# Tuning a nanobody against antibiotic biosynthesis monooxygenase

The target is antibiotic biosynthesis monooxygenase from Nitrososphaeria.

Target sequence: MEKTNENSSFRVLATLEAKSESRQELMDFLVSLVIPARKEEGNISYDLYRSTQNPNEFLFDEVWRTKGDFDRHYDSLKSQNNRERVRGLLAKPLEINTYLRVTE

Starting nanobody, numbered sequentially along its chain: QVQLVESGGGLVQAGGSLRLSCAASGSTGKIIVMGWYRQAPGKQRELVAAIYSDGFTDYADSVKGRFTISRDNAKNTVYLQMNSLKPGDTAVYYCNLITYYRGRVDEYWGQGTQVTVSS

Computed backbone of the complex, before any changes:
């Protein structure tokens, strides 16, 4: 079974910083996204990290087969009813940066 | 190690009501979200409703105002109250659980319970 993640793979780093009083609520929500996202068409990996320097900061490291696969995932998240709730948990706006692999 | 058992399905006429329940047993760790999905013949499984550990609830647009999800934390049980049922609600309904324990995220599914809404 082939899973393509070579030179065309699309990497996304999404940084989320919780308000101090909402850290656990944000973390619980972010954890809930992991397994469903990994089942989506085109997902190669989807991993959640907590910063060692800022306990309120979380990072998703996502790899998708194509930009289109990520766009579909992100559109699905933006359409969820909990979008405003999540925005209220954040100390800063969500930061999304995208990357193409330079080395093998 | 975790088992989900759904109950409460059956045959009901349009406009009627059903209450589904789903009990989780075993070592769950922290239950992050409990939810209900459904799958009609020939269709993909879709989210119906979810309830998060902080009490936040989410519903599919097609069921808003008619269905209510709730939980009893002491019994690790989630309920789906289904009112004003329509033939389009006919499906197998599956309970879903996402758990977190010491960095491990796990997902569990029930065996499903049939809901049939006759016109």
């Amino acid at each position: 079974m082939e899973k393509t993640n070579e030179n065309s793979s699309f990497r996304v780093l999404a940084t989320l910083e919780a308000k101090s009083e909402s850290r656990q609520e944000l973390m619980d929500f972010l954890v809930s996204l992991v397994i469903p996202a990994r089942k989506e068409e085109g997902n190669i990996s989807y991993d959640l990290y907590r910063s060692t320097q800022n306990p309120n900061e979380f990072l998703f490291d996502e790899v998708w087969r194509t930009k289109g696969d990520f766009d579909r995932h992100y559109d699905s998240l933006k359409s969820q009813n909990n979008r405003e709730r999540v925005r209220g948990l954040l100390a800063k706006p969500l930061e999304i940066n995208t990357y193409l692999r330079v080395t093998e | 190690q975790v088992q989900l058992v759904e109950s409460g399905g059956g045959l009901v006429q349009a406009g009627g009501s059903l209450r589904l329940s789903c009990a989780a047993s075993g070592s769950t760790g922290k239950i992050i979200v409990m939810g209900w999905y459904r799958q009609a013949p020939g269709k993909q499984r879709e989210l119906v409703a979810a309830i998060y550990s902080d009490g936040f609830t989410d519903y599919a647009d097609s069921v808003k105002g008619r269905f209510t999800i709730s939980r009893d934390n002491a019994k690790n049980t989630v309920y789906l109250q289904m009112n004003s049922l329509k033939p389009g609600d006919t499906a197998v309904y599956y309970c879903n659980l996402i758990t977190y324990y010491r960095g491990r995220v796990d997902e569990y599914w029930g065996q499903g319970t049939q809901v049939t809404v006759s016109s």

Every structure and binding outcome here is a computer prediction, not a measurement.

1. What happens with isoleucine in place of Asp54 and lysine in place of Phe56 in the binder's CDR2? Asp54 lies against the target's like-charged Glu25 and forms a salt bridge with its Arg85, while Phe56 rests on its Asn82 and Arg85. The mutant ranks far worse than the starting design, which remains the baseline. No reliable pose emerges; a lysine near the positive Arg85 may be unwelcome, but either swap could be responsible.

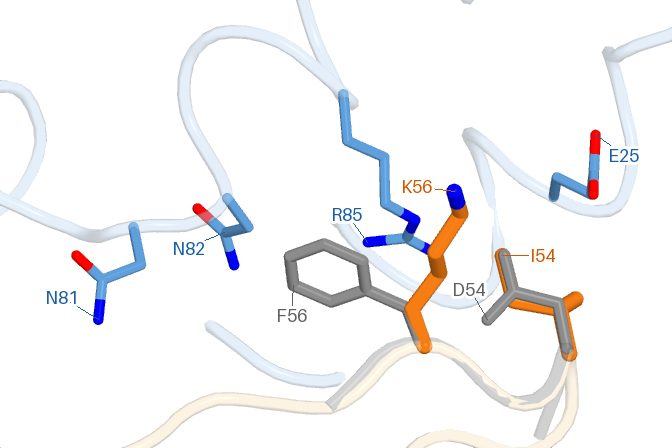
Lys56 and Ile54 laid onto the baseline pose near target Glu25, Asn81, Asn82 and Arg85, with old side chains gray, new ones orange and target residues blue. Throughout, dashed lines are the polar contacts of just the one model drawn; some don't hold up in repeat predictions, and the text doesn't count them.

2. How about glutamine in place of Asp54, beside target Glu25 and Arg85, and glutamate in place of Tyr100, which covers target Met27 and Val31 from CDR3? The predicted effect is strongly negative, and the binder's placement becomes uncertain. A carboxylate probably suits that nonpolar patch poorly, though the glutamine may contribute.

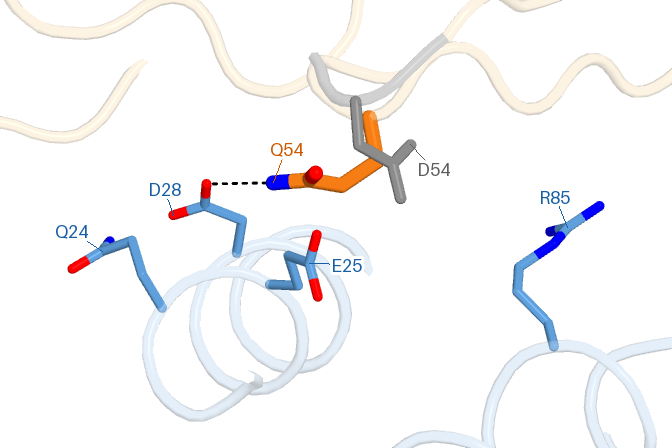
Glutamine in place of Asp54, with target Gln24, Glu25, Asp28 and Arg85.

3. What follows from tyrosines in place of both Asp106 and Glu107 in CDR3? Asp106 only grazes the target's Ile35, whereas Glu107 leans on it and pairs with target Lys39. This mutant ranks far worse and has no dependable pose. Losing the salt bridge is one plausible cause.

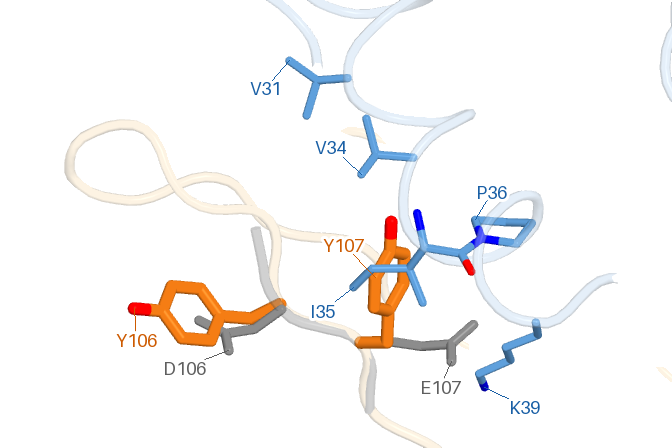
Tyr106 and Tyr107 laid onto the baseline pose near target Ile35, Pro36 and Lys39.

4. Binder Asp58 hydrogen-bonds to target Asn81, and binder Ile98 sits against target Pro36. What do serine in place of Asp58 and glutamate in place of Ile98 do? Their predicted effect is strongly negative. With no trustworthy complex to inspect, one can only suspect a cost for pressing a charge against proline's nonpolar ring.

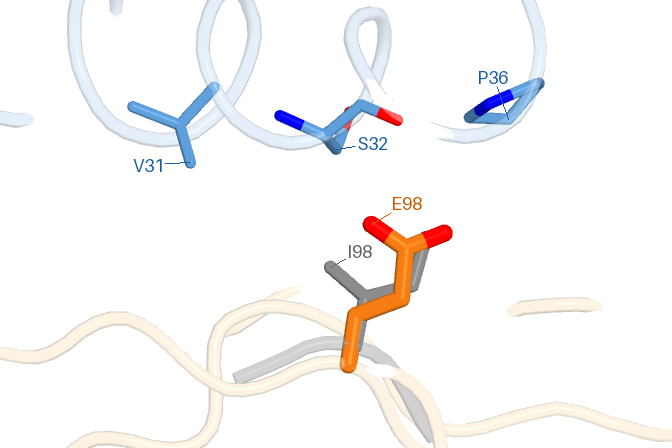
Glutamate in place of Ile98, with target Val31, Ser32 and Pro36.

5. How does threonine fare in place of Tyr52, the CDR2 residue that meets the target's Phe29? It ranks far worse, and the binder finds no convincing pose. Since this swap stands alone, position 52 clearly matters; threonine is probably too short to fill the ring's space.

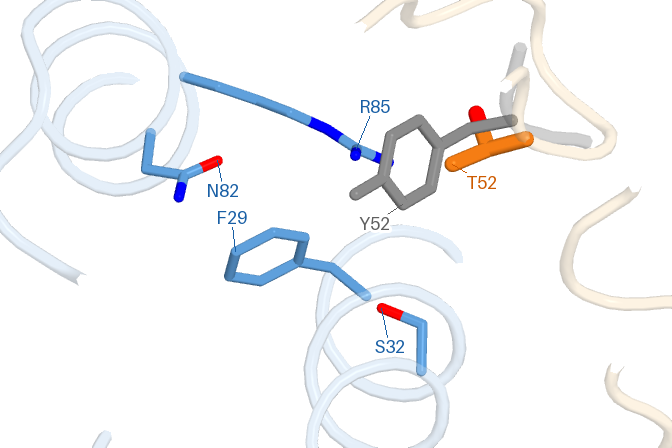
Threonine in place of Tyr52, with target Phe29, Ser32, Asn82 and Arg85.

6. What about arginines in place of Tyr59, which makes a backbone hydrogen bond to target Asn81, and Ile98, which touches target Pro36? The predicted effect is strongly negative, leaving the pose unresolved. Both charges have now fared badly at position 98, suggesting a nonpolar preference, although neither was tested alone.

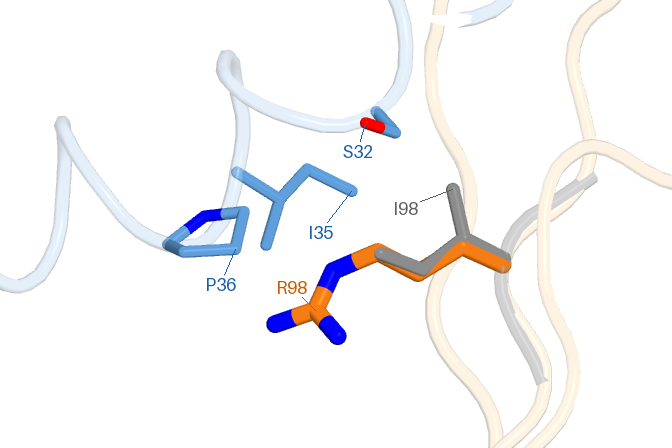
Arginine in place of Ile98, laid onto the baseline pose near target Ser32, Ile35 and Pro36.

7. In CDR1, Lys30 forms a salt bridge with target Asp28, while CDR3's Asp106 skims target Ile35. What comes of arginine in place of Lys30 and serine in place of Asp106? The mutant ranks better and becomes the baseline. Arg30 keeps the bridge and also lies against target Gln24 and Asp28, and binder Ile32 gains target Val31. Ser106 remains peripheral, so arginine's broader contact seems the likelier reason, though removing a charge could also help.

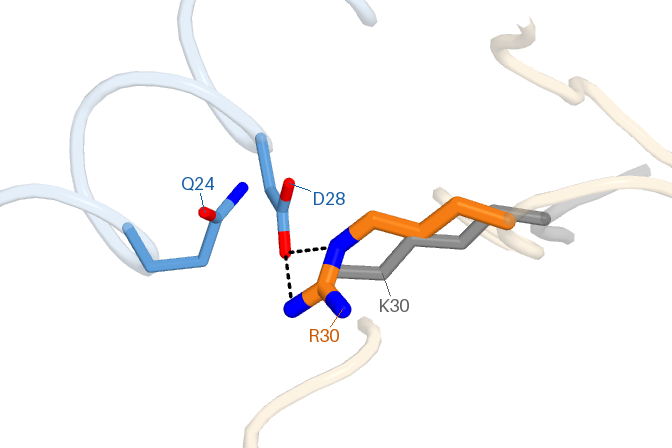
Arginine in place of Lys30, with target Gln24 and Asp28.

8. What if valine goes in place of Tyr52, now only brushing target Phe29 and nearby residues, and asparagine in place of Val105, which contacts target Val31 and Ile35? The pair ranks worse. Val52 has no steady partner, and Asn105 retains only Ile35. Some packing appears elsewhere, but binder Asp58 lets go of target Asn81. Reduced nonpolar coverage at the swapped sites may explain the drop.

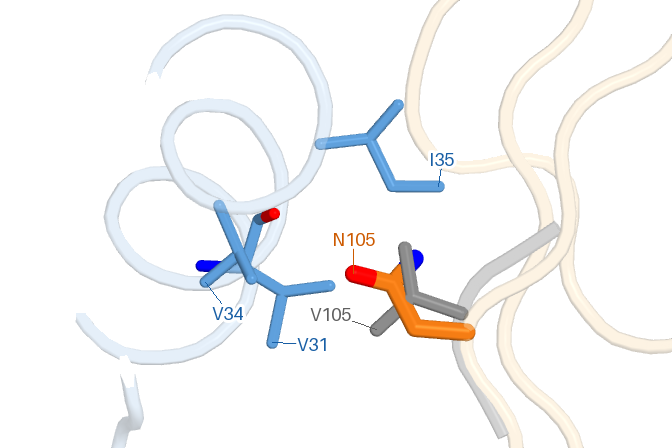
Asparagine in place of Val105, with target Val31, Val34 and Ile35.

9. Does it matter if valine stands in place of Ile32, which nestles against target Asp28, Val31 and Ser32 from CDR1? The predicted effect is positive, and the swap joins the baseline. Val32 keeps those partners, while binder Val33, Ser53 and Ile98 gain packing against target Ser32, Asp28 and Pro36, respectively. Trimming one carbon apparently lets the loops settle closer to the helix.

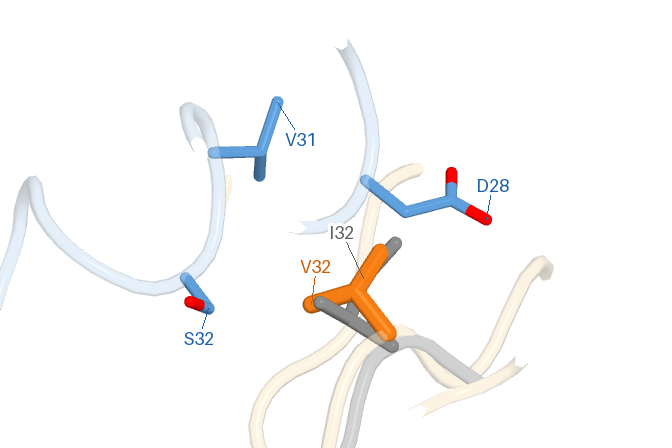
Valine in place of Ile32, with target Asp28, Val31 and Ser32.

10. What is the result of alanine in place of Ser53, which hydrogen-bonds to target Asp28, and lysine in place of Tyr100, which spans target Met27 and Val31? The mutant ranks worse. Ala53 lacks the hydroxyl for that bond and hardly reaches Asp28, and Lys100 holds only Val31. Either loss could account for it.

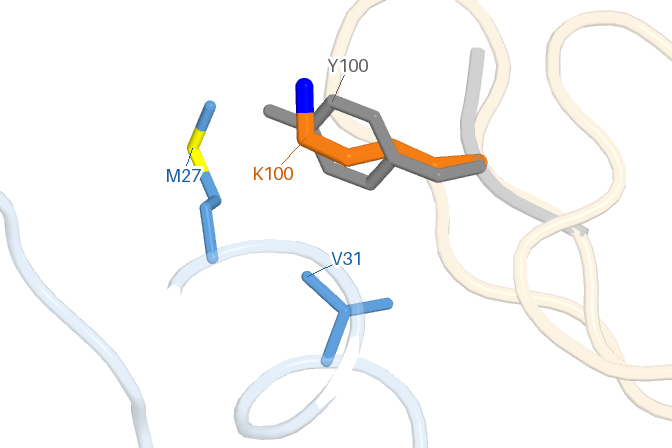
Lysine in place of Tyr100, with target Met27 and Val31.

11. Binder Arg30 touches target Gln24 and pairs with Asp28, while binder Ile98 rests on target Ser32 and Pro36. How do phenylalanine in place of Arg30 and asparagine in place of Ile98 fare? They rank far worse, with no credible pose. Each plausibly mismatches its site, putting a nonpolar ring beside a charge and a polar amide beside proline.

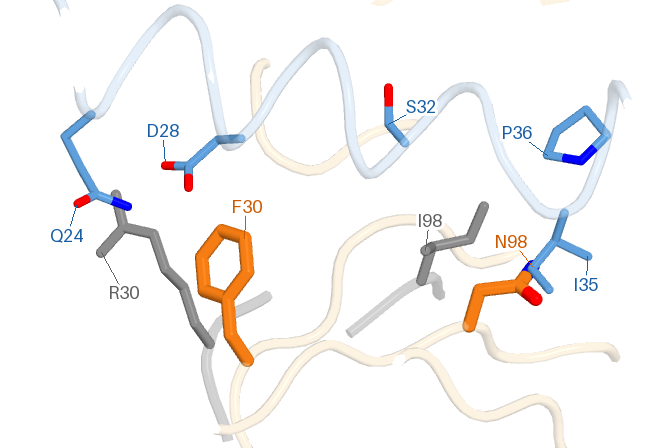
Phenylalanine in place of Arg30 and asparagine in place of Ile98, with target Gln24, Asp28, Ser32 and Pro36.

12. What happens with glycine in place of Asp54, still beside target Glu25 and bridged to Arg85, and asparagine in place of Asp58, hydrogen-bonded to target Asn81? The predicted effect is positive, and both swaps enter the baseline. Gly54 makes little contact, while Asn58 meets target Gln80 and bonds to Asn81's backbone. Binder Phe56 adds target Phe29 and Val86. Relief from Glu25's repulsion and the extra packing may together outweigh the lost salt bridge.

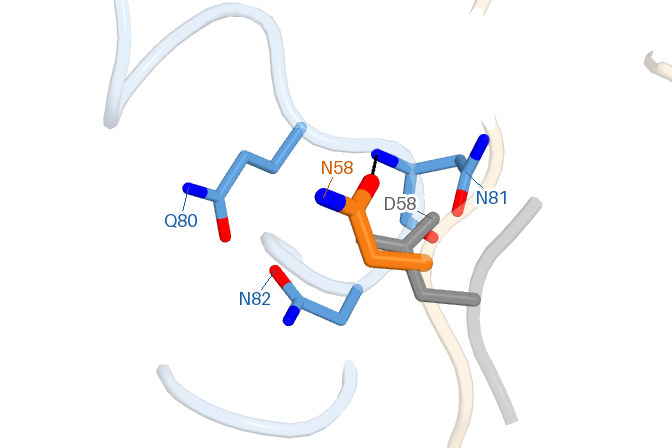
Asparagine in place of Asp58, with target Gln80, Asn81 and Asn82.

13. How about isoleucine in place of Asn58, at the target's Gln80 and Asn81, and arginine in place of Tyr100, over its Met27 and Val31? This ranks far worse. Ile58 touches Asn81 without a hydrogen bond, and Arg100 misses Met27. Binder Phe56 also loses target Val86, though binder Ile98 gains target Ser32. The lost bond and lost packing probably both count.

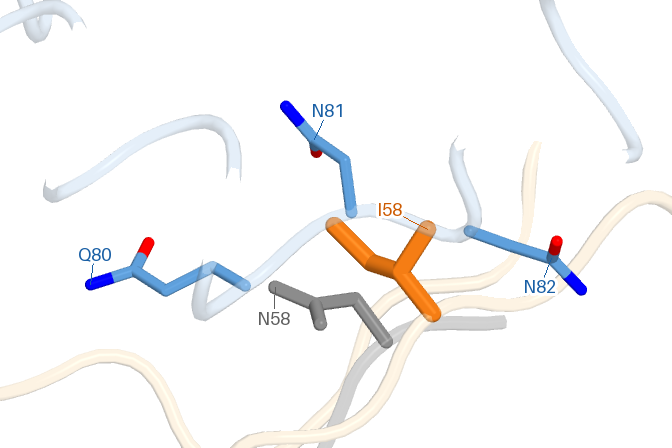
Isoleucine in place of Asn58, with target Gln80, Asn81 and Asn82.

14. Binder Tyr52 now lies on target Phe29 and Ser32, and its neighbor Ser53 bonds to target Asp28. What do isoleucine in place of Tyr52 and histidine in place of Ser53 bring? The predicted effect is negative. Ile52 keeps both partners and adds Asp28, and binder Phe56 reaches target Leu89, but His53 scarcely meets Asp28. Added packing seemingly cannot make up for the missing hydrogen bond or tyrosine ring.

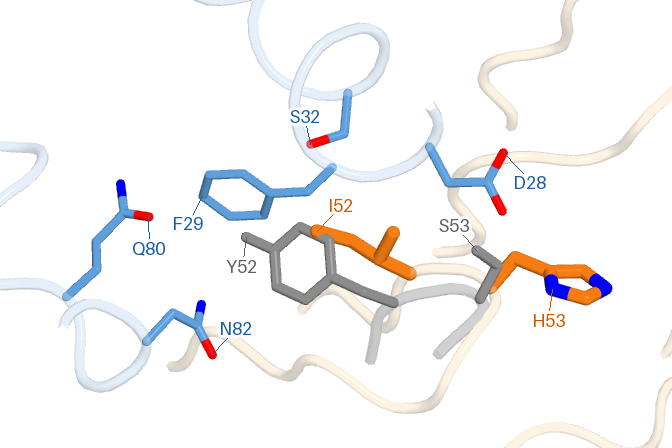
Isoleucine in place of Tyr52 and histidine in place of Ser53, with target Asp28, Phe29 and Ser32.

15. What of asparagine in place of Gly54, which only skirts target Glu25 and Arg85, and tyrosine in place of Ser106, at the edge of target Ile35? The mutant ranks far worse. Asn54 presses on Glu25, and Tyr106 adds little. Binder Ser53 and Phe56 lose their packing on target Asp28 and Phe29, respectively, hinting that glycine's small size or flexibility helps seat CDR2. The tyrosine may share the blame.

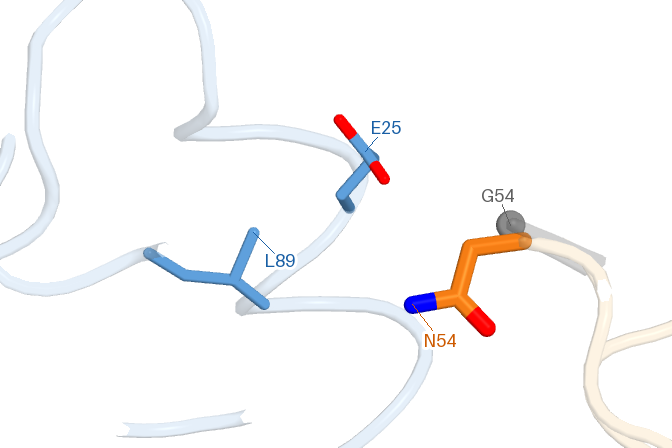
Asparagine in place of Gly54, with target Glu25 and Leu89.

16. What changes with glutamine in place of Tyr52, against target Phe29 and Ser32, and alanine in place of Tyr59, with its backbone bond to target Asn81? The design ranks worse. Gln52 keeps Phe29 and hydrogen-bonds to Ser32, but Ala59 has no lasting contact. Tyr59's side chain may help position the backbone, although losing either ring could matter.

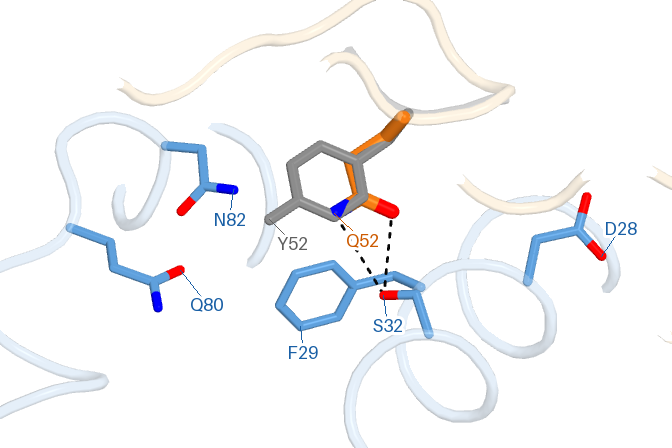
Glutamine in place of Tyr52, with target Asp28, Phe29 and Ser32.

17. What does alanine alone do in place of Tyr100, the binder's cover for target Met27 and Val31? Its predicted effect is negative. Ala100 loses Met27 and only just reaches Val31. This isolates the tyrosine's value, which likely comes from laying a broad ring across nonpolar side chains.

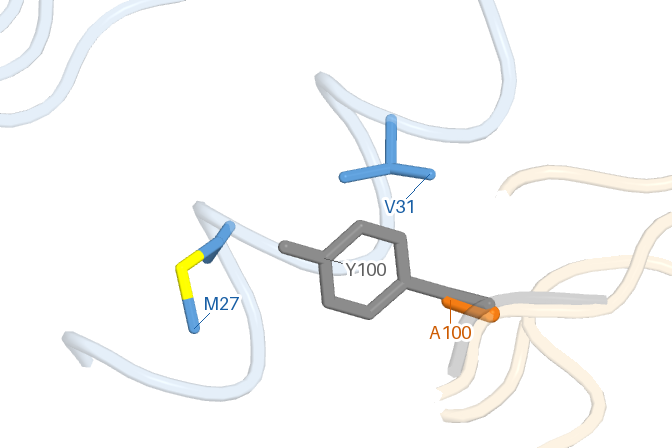
Alanine in place of Tyr100, with target Met27 and Val31.

18. How does the binder respond to leucine in place of Tyr52, on target Phe29 and Ser32, and tyrosine in place of Glu107, on target Ile35 and Lys39? It ranks far worse. Leu52 keeps only Phe29, and Tyr107 contacts target Ile35 and Pro36 but forfeits the salt bridge. Binder Val32, Ser53 and Ile98 also shed contacts. A new backbone bond from binder Thr57 to target Asn82 appears too little to compensate.

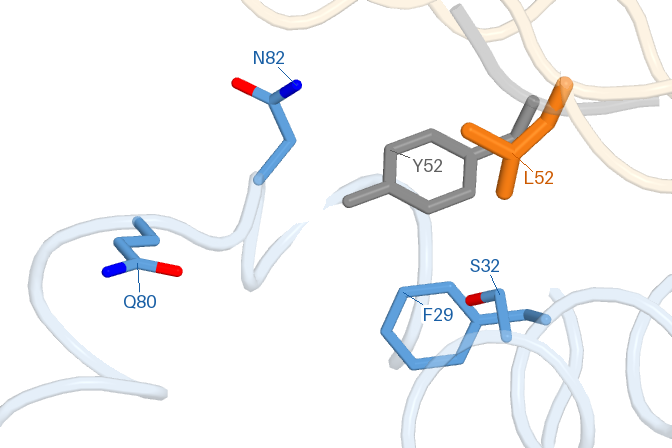
Leucine in place of Tyr52, with target Phe29, Ser32, Gln80 and Asn82.

19. What if leucine in place of Tyr52, again at target Phe29 and Ser32, comes with phenylalanine in place of Tyr59, bonded to target Asn81? The predicted effect is strongly negative. Leu52 misses Ser32, Phe59 has no stable contact, and binder Ser53 and Asn58 stop packing against target Asp28 and Gln80, respectively. Both tyrosines may help hold CDR2 in position, though their roles are not separated here.

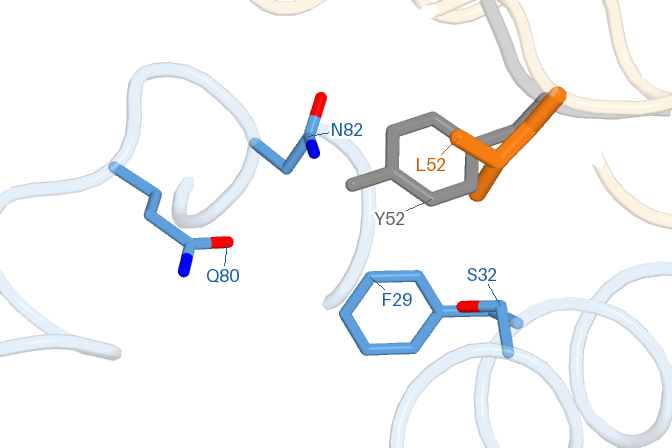
Leucine in place of Tyr52, beside target Phe29, Ser32, Gln80 and Asn82.

The best design is mutant 12, which ranks far better than the start and has a confidently predicted interface. It carries arginine in place of Lys30, valine in place of Ile32, glycine in place of Asp54, asparagine in place of Asp58 and serine in place of Asp106.

Final sequence: QVQLVESGGGLVQAGGSLRLSCAASGSTGRIVVMGWYRQAPGKQRELVAAIYSGGFTNYADSVKGRFTISRDNAKNTVYLQMNSLKPGDTAVYYCNLITYYRGRVSEYWGQGTQVTVSS

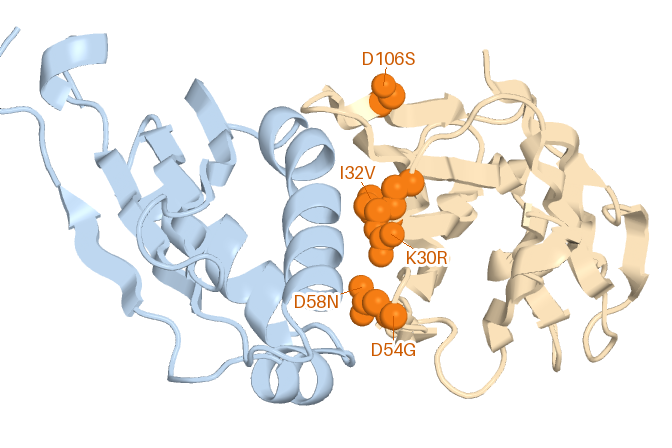
The final complex, with the target pale blue, the binder pale orange and side chains that differ from the start as orange spheres.

The predictions favor a binder that fits closely along the target's helical surface from Gln24 to Lys39. Binder Arg30 and Ser53 offer a positive charge and a hydroxyl to target Asp28, and binder Glu107 offers a negative charge to target Lys39. Between them, the predictions favor compact nonpolar side chains at binder positions 32, 98 and 105, with Tyr52 against target Phe29 and Tyr100 over target Met27 and Val31.

Toward the target's Gln80 to Val86, the favored binder combines a minimal Gly54, an aromatic Phe56, and hydrogen bonds from Asn58 and the Tyr59 backbone. Single swaps support Val32, Tyr52 and Tyr100 directly; the other preferences are inferred from paired swaps and contacts. The predictions argue against replacing those two tyrosines, putting charged or polar groups at 98, adding bulk at 54, or giving up the salt bridges to target Asp28 and Lys39.